Scientist: The target is a thioesterase domain-containing protein from Actinomycetota, possibly just one domain of it, and the binder is an antibody Fv.

Target: MSYHHKVRVRYVDCDMQGVVYNAHYLTFVDDAFDCWLREIDMNFEEKFGSEVMLKKASIVWEKPAKFANTLNIECKVTRWGNTSFDGFFIGTVNAEKAFEATVTYVCVDHENYQPIPIPNYLKEHLTET

Starting design: VH: DVQLQESGPSLVKPSQTLSLTCSVTGDSVAERLWSWIRKFPGNRLEYMGYVDHLGDTDYNPSLKSRISITRDTSKNQYYLDLNSVTTEDTATYYCANGARAYWGQGTLVTVSA VL: DIVLTQSPATLSVTPGNSVSLSCRASQSVYVILHWYQQKSHESPRLLIKYASTLESGIPSRFSGSGSGTDFTLSINSVETEDFGMYFCQQNYYDPLTFGGGTKLEIK

Where is the site?

Colleague: It spans the target's C-terminal helical stretch, around Asn120 to Glu128, the loop carrying Phe48 and the strand from Val77 to Trp80. Numbering is sequential along each chain, without an antibody scheme. Binder residues are marked VH or VL; the rest are the target's. All structures and binding outcomes here are computed, not measured.

Scientist: VH Asp58 grazes Asn120, and VL Asp94 hydrogen-bonds to it. With VH aspartate 58 to glutamine and VL aspartate 94 to threonine, is the complex more or less stable?

Colleague: More stable, by prediction, so this becomes the baseline. Both contacts persist, and VL Asn91 now rests against Asn120. Shedding negative charge near an acidic helix may help, though neither edit can be credited alone.

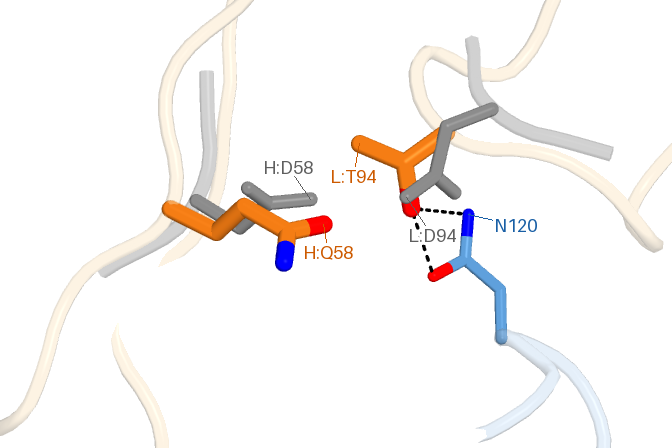
VL aspartate 94 to threonine and VH aspartate 58 to glutamine beside Asn120, with old side chains gray, new ones orange and target residues blue. Dashes in these pictures mark polar contacts in a single prediction; the discussion ignores those that don't recur across predictions.

Scientist: VH Tyr50 lies against Lys123 and hydrogen-bonds to it; VL Tyr92 covers Pro119 and Tyr121. VH tyrosine 50 to histidine with VL tyrosine 92 to histidine: good idea or bad?

Colleague: Bad; predicted binding drops. VH His50 keeps the bond but loses the packing. VL His92 shifts toward Phe48 and Gly49, and VL Asn91 loses its backbone bond to Tyr121. The smaller rings probably cover less surface.

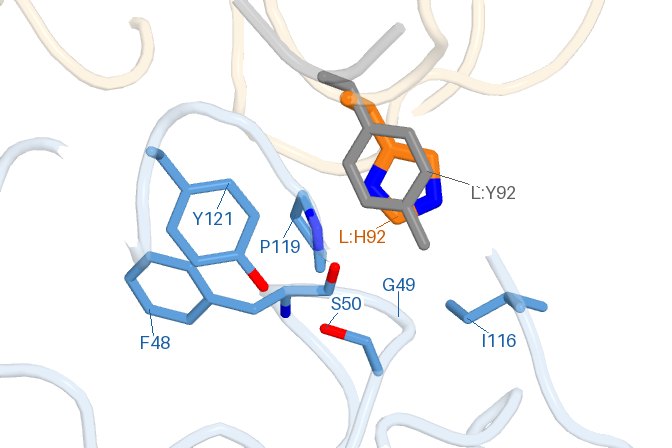
VL tyrosine 92 to histidine, near Phe48, Gly49, Pro119 and Tyr121.

Scientist: At those same positions, how do VH tyrosine 50 to glycine and VL tyrosine 92 to methionine affect the thermodynamic favourability of binding?

Colleague: It goes down sharply in the prediction, and the binder cannot be placed reliably. Losing both rings plausibly removes support on either side of the helix.

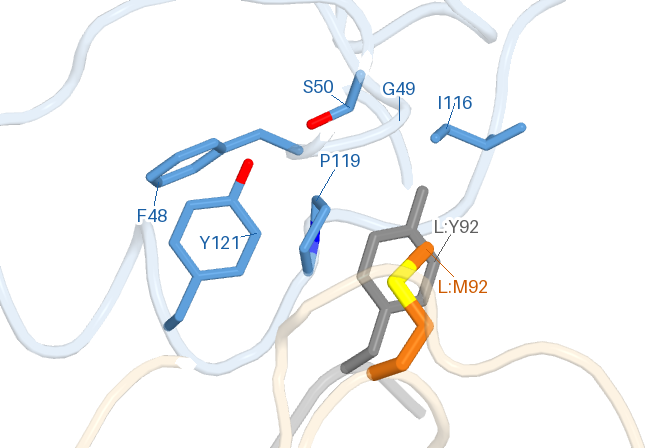
VL tyrosine 92 to methionine, overlaid on the baseline's pose near Phe48, Pro119 and Tyr121.

Scientist: VH Leu54 rests on Thr78 and Arg79. VL Asn91 touches Asn120 and hydrogen-bonds to Glu124 and the Tyr121 backbone. After VH leucine 54 to phenylalanine and VL asparagine 91 to tyrosine, how well does it bind?

Colleague: Probably far less well, with no dependable modelled arrangement. A bulky ring may not fit the polar niche of VL Asn91, though either edit could be responsible.

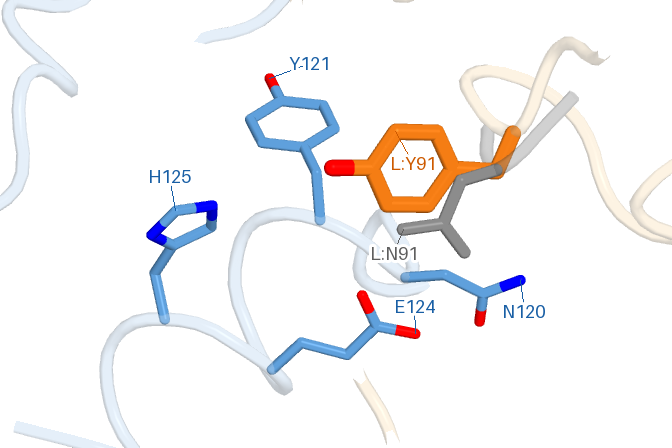
VL asparagine 91 to tyrosine, near Asn120, Tyr121 and Glu124.

Scientist: VH His53 bonds to the Val77 backbone and touches Thr127; VL Ile32 contacts Phe48 and Tyr121. With VH histidine 53 to asparagine and VL isoleucine 32 to valine, does binding get stronger?

Colleague: Yes, it is predicted to, and both edits carry forward. VH Asn53 hydrogen-bonds to Trp80, and VL Val32 stays against Tyr121. VH Leu54 reaches Trp80, and the VL Tyr93 backbone bonds to Asn120. Smaller side chains may let the surfaces settle together.

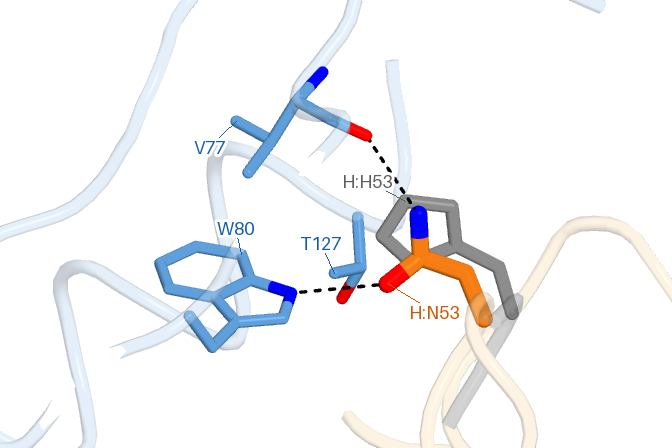
VH histidine 53 to asparagine, near Val77, Trp80 and Thr127.

Scientist: VH Gln58 skims Asn120, and VL Tyr93 has that backbone bond. Do VH glutamine 58 to serine and VL tyrosine 93 to serine make the complex more or less stable?

Colleague: Much less stable, by prediction, and its geometry becomes uncertain. The contacts don't explain this, since serine can make the same backbone bond.

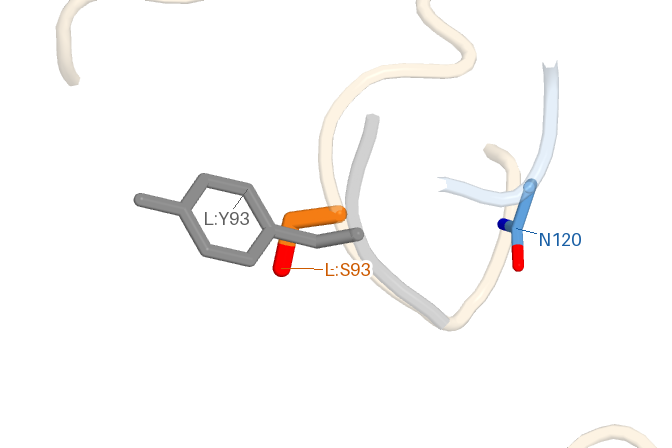
VL tyrosine 93 to serine, beside Asn120.

Scientist: VH Tyr50 still holds Lys123. Is VH tyrosine 50 to proline, alone, a good idea?

Colleague: No, predicted affinity falls. Proline keeps no lasting contact with the target. Lysine offers a greasy stem and a charged tip, and tyrosine's ring and hydroxyl probably suit both.

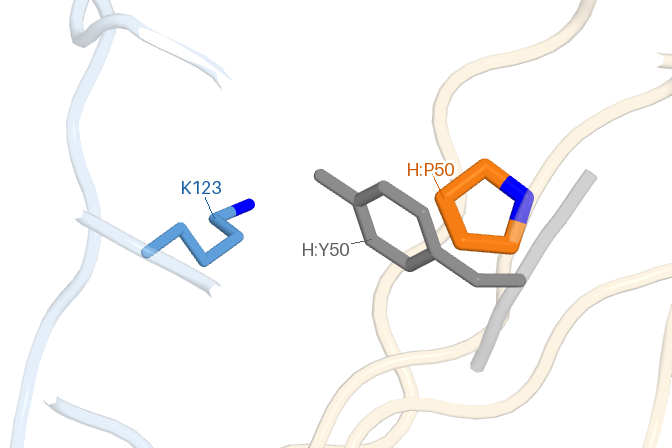
VH tyrosine 50 to proline, beside Lys123.

Scientist: VH Leu33 also touches Lys123, while VL Tyr30 lies over Phe48 and Gly49. What do VH leucine 33 to glutamate and VL tyrosine 30 to serine do to the favourability of binding?

Colleague: It falls steeply in the model, leaving no trustworthy placement. Both edits remove nonpolar surface, and the glutamate may also be repelled by Glu124 and Glu128.

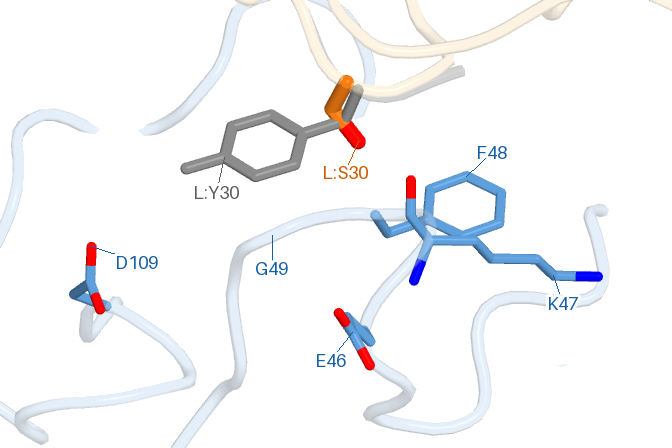
VL tyrosine 30 to serine, overlaid on the baseline's pose near Lys47, Phe48 and Gly49.

Scientist: Besides VL Tyr30 on that loop, VL Tyr92 covers Pro119 and Tyr121 and shares a backbone bond with Asn120. How well does it bind after VL tyrosine 30 to proline and VL tyrosine 92 to arginine?

Colleague: Less well, the prediction says. VL Pro30 meets Lys47 and Phe48, and VL Arg92 bonds to the Phe48 and Gly49 backbone. VL Asn91 loses its backbone bond to Tyr121. The new loop contacts apparently don't repay what is lost.

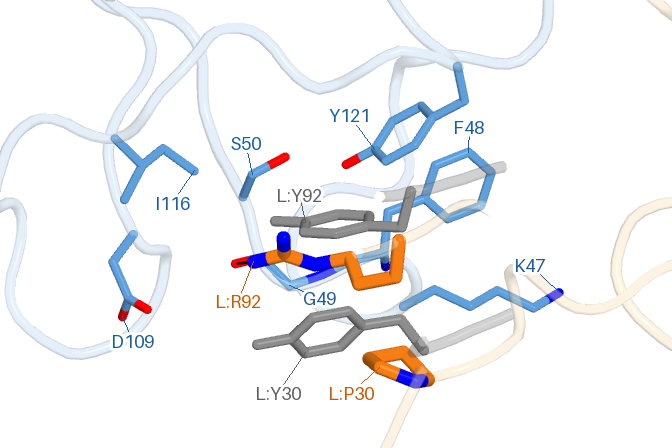
VL tyrosine 92 to arginine and VL tyrosine 30 to proline, near Lys47, Phe48, Gly49 and Tyr121.

Scientist: VH Arg32 contacts Met1 and Glu128. VL Val31 nestles against Lys47 and Phe48, with a backbone bond to Lys47. Would VH arginine 32 to valine and VL valine 31 to tryptophan strengthen binding?

Colleague: No, it is expected to weaken greatly, and no convincing complex emerges. Tryptophan may crowd the loop, while valine gives up a positive charge beside Glu128.

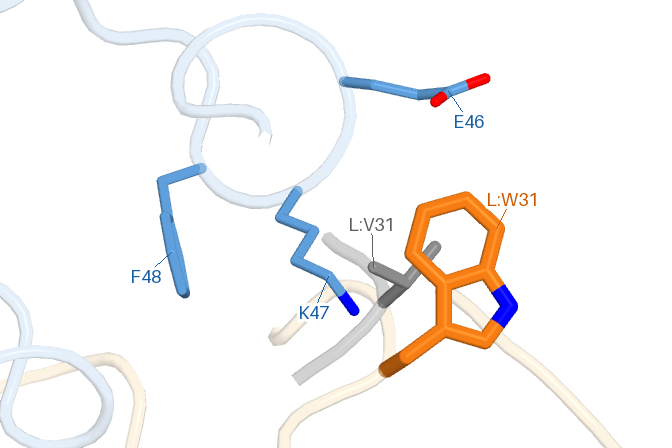
VL valine 31 to tryptophan, near Glu46, Lys47 and Phe48.

Scientist: VL Asn91 bonds to Tyr121 and Glu124, and VL Leu96 touches Asn120. With VL asparagine 91 to threonine and VL leucine 96 to phenylalanine, is the complex more or less stable?

Colleague: Far less stable, as modelled. VL Phe96 keeps its contact, but VL Thr91 only brushes Asn120, and VL Tyr92 loses Pro119 and its bond to Asn120. Asparagine's reach and shape may organise this patch, though the phenylalanine could also disturb it.

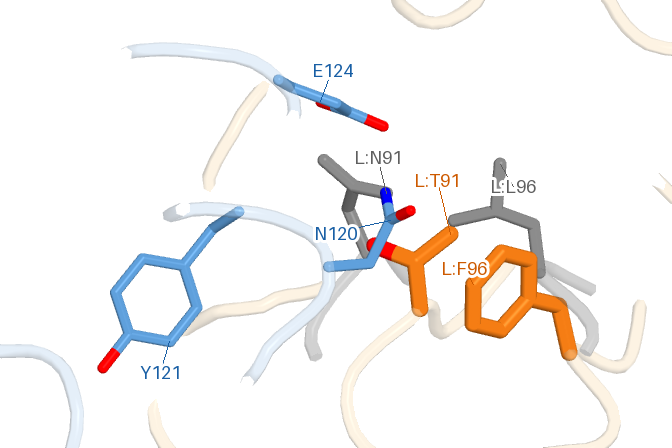
VL asparagine 91 to threonine and VL leucine 96 to phenylalanine, near Asn120, Tyr121 and Glu124.

Scientist: VH Leu54 spans Thr78 to Trp80, and VH Gln58 grazes Asn120. VH leucine 54 to lysine with VH glutamine 58 to isoleucine: good or bad for binding?

Colleague: Bad; predicted binding drops a long way. Both new residues make only glancing contact, and VH Tyr50 loses its bond to Lys123. Lysine may be unwelcome beside Arg79, or isoleucine may unsettle Lys123.

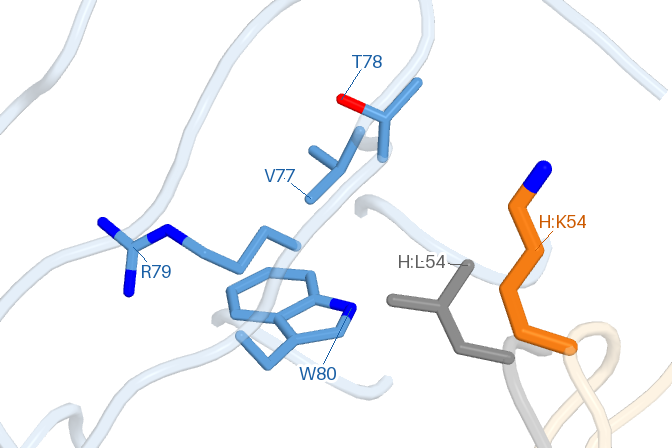
VH leucine 54 to lysine, near Thr78, Arg79 and Trp80.

Scientist: Back at Lys123, how does VH tyrosine 50 to leucine affect the favourability of binding?

Colleague: It goes down in the prediction. Leucine makes no persistent target contact, so a greasy side chain alone seems unable to replace tyrosine's reach and hydroxyl.

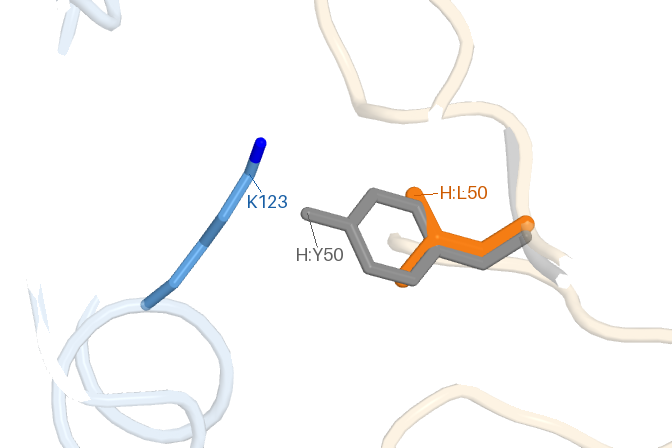
VH tyrosine 50 to leucine, beside Lys123.

Scientist: VH leucine 54 to glycine removes the side chain lying along Thr78 to Trp80. How well does that bind?

Colleague: Probably about as well as before, by prediction, and the baseline stays. Glycine loses those contacts, so they seem to contribute little. The earlier setbacks involving this position may reflect bulk, charge or the accompanying edits.

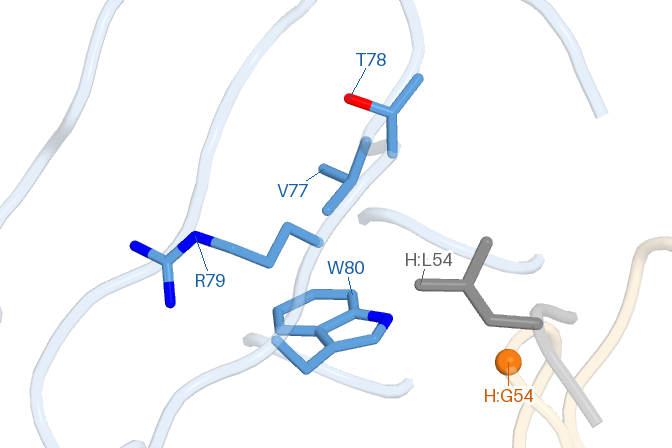
VH leucine 54 to glycine, near Thr78, Arg79 and Trp80.

Scientist: VH Asn53 bonds to Trp80 and touches Thr127. Would reverting it, VH asparagine 53 to histidine, make binding stronger?

Colleague: No, predicted binding stays about the same, so asparagine remains. Histidine regains the Val77 backbone bond. This suggests VL Val32 supplied most of the earlier joint gain.

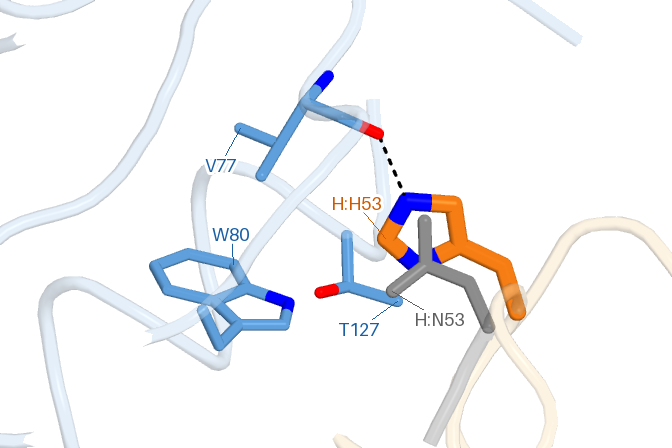
VH asparagine 53 to histidine, near Val77, Trp80 and Thr127.

Scientist: VL Tyr50 contacts Phe48 and Tyr121, and VL Tyr92 sits on Pro119 and Tyr121. With VL tyrosine 50 to leucine and VL tyrosine 92 to histidine, is the complex more or less stable?

Colleague: About equally stable in the model, and neither is kept. VL Leu50 retains both aromatic partners and adds Asp41, while VL His92 only skims Phe48. Either the leucine compensates or VL Tyr92 matters less than its contacts suggest.

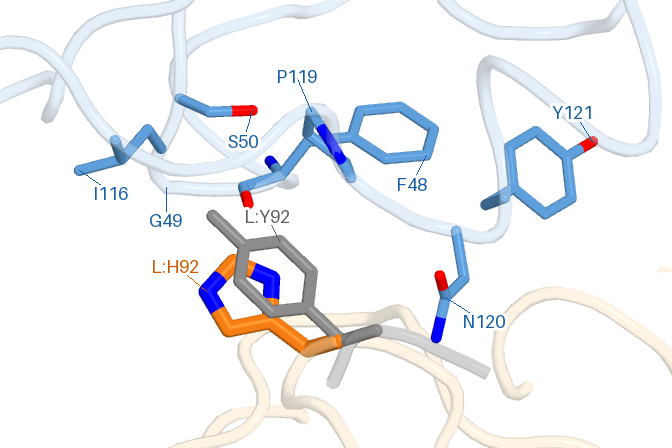
VL tyrosine 92 to histidine, near Phe48, Pro119, Asn120 and Tyr121.

Scientist: VH Gly98 lightly touches Glu124 and Glu128. VH glycine 98 to threonine: good idea or bad?

Colleague: Good; predicted affinity rises, and it is kept. Threonine itself hardly meets Glu124, but VH Asn97 and the VH Leu33 backbone now bond to Glu128. VH Arg100 trades its salt bridge with Glu124 for one with Glu128, and VH Asn53 releases Trp80. Threonine probably acts indirectly, restricting a flexible loop.

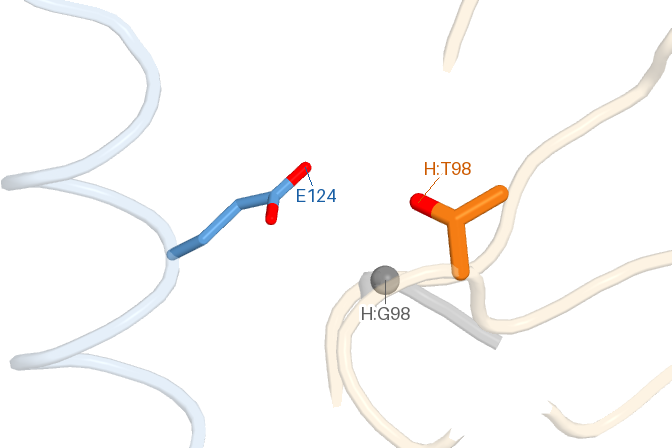
VH glycine 98 to threonine beside Glu124, with the previous binder overlaid on the new pose.

Scientist: Which design is best overall?

Colleague: That last variant, predicted to bind far better than the start, with a confidently modelled interface. It carries VH Asn53, Gln58 and Thr98, plus VL Val32 and Thr94.

Final design: VH: DVQLQESGPSLVKPSQTLSLTCSVTGDSVAERLWSWIRKFPGNRLEYMGYVDNLGDTQYNPSLKSRISITRDTSKNQYYLDLNSVTTEDTATYYCANTARAYWGQGTLVTVSA VL: DIVLTQSPATLSVTPGNSVSLSCRASQSVYVVLHWYQQKSHESPRLLIKYASTLESGIPSRFSGSGSGTDFTLSINSVETEDFGMYFCQQNYYTPLTFGGGTKLEIK

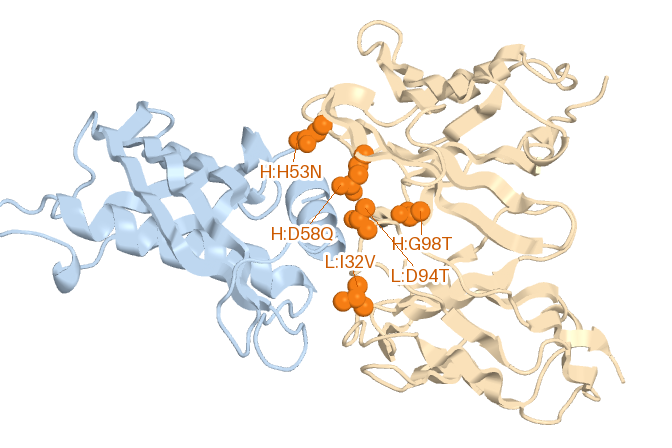
The whole final complex, with the target pale blue, the binder pale orange and side chains that differ from the start as orange spheres.

Scientist: So what does this target want from a binder?

Colleague: The predictions favor a close polar fit along its helical stretch. Lys123 takes tyrosine at VH 50 and a salt bridge from VH Asp52. Glu128 takes VH Asn97 and Arg100, helped by threonine at VH 98. Asn120, Tyr121 and Glu124 pair with asparagine at VL 91.

Around Phe48 and Tyr121, they favor nonpolar cover: valines at VL 31 and 32, and tyrosines at VL 30, 50 and 92, although the last two tolerate a joint replacement. VH 53 and 54 have some latitude.

Avoid replacing VH Tyr50. On the weaker evidence of paired edits, also avoid changing VL Asn91, adding bulk at VL 31, stripping the rings from VL 30 or 93, and placing like charges near the target's glutamates or Arg79.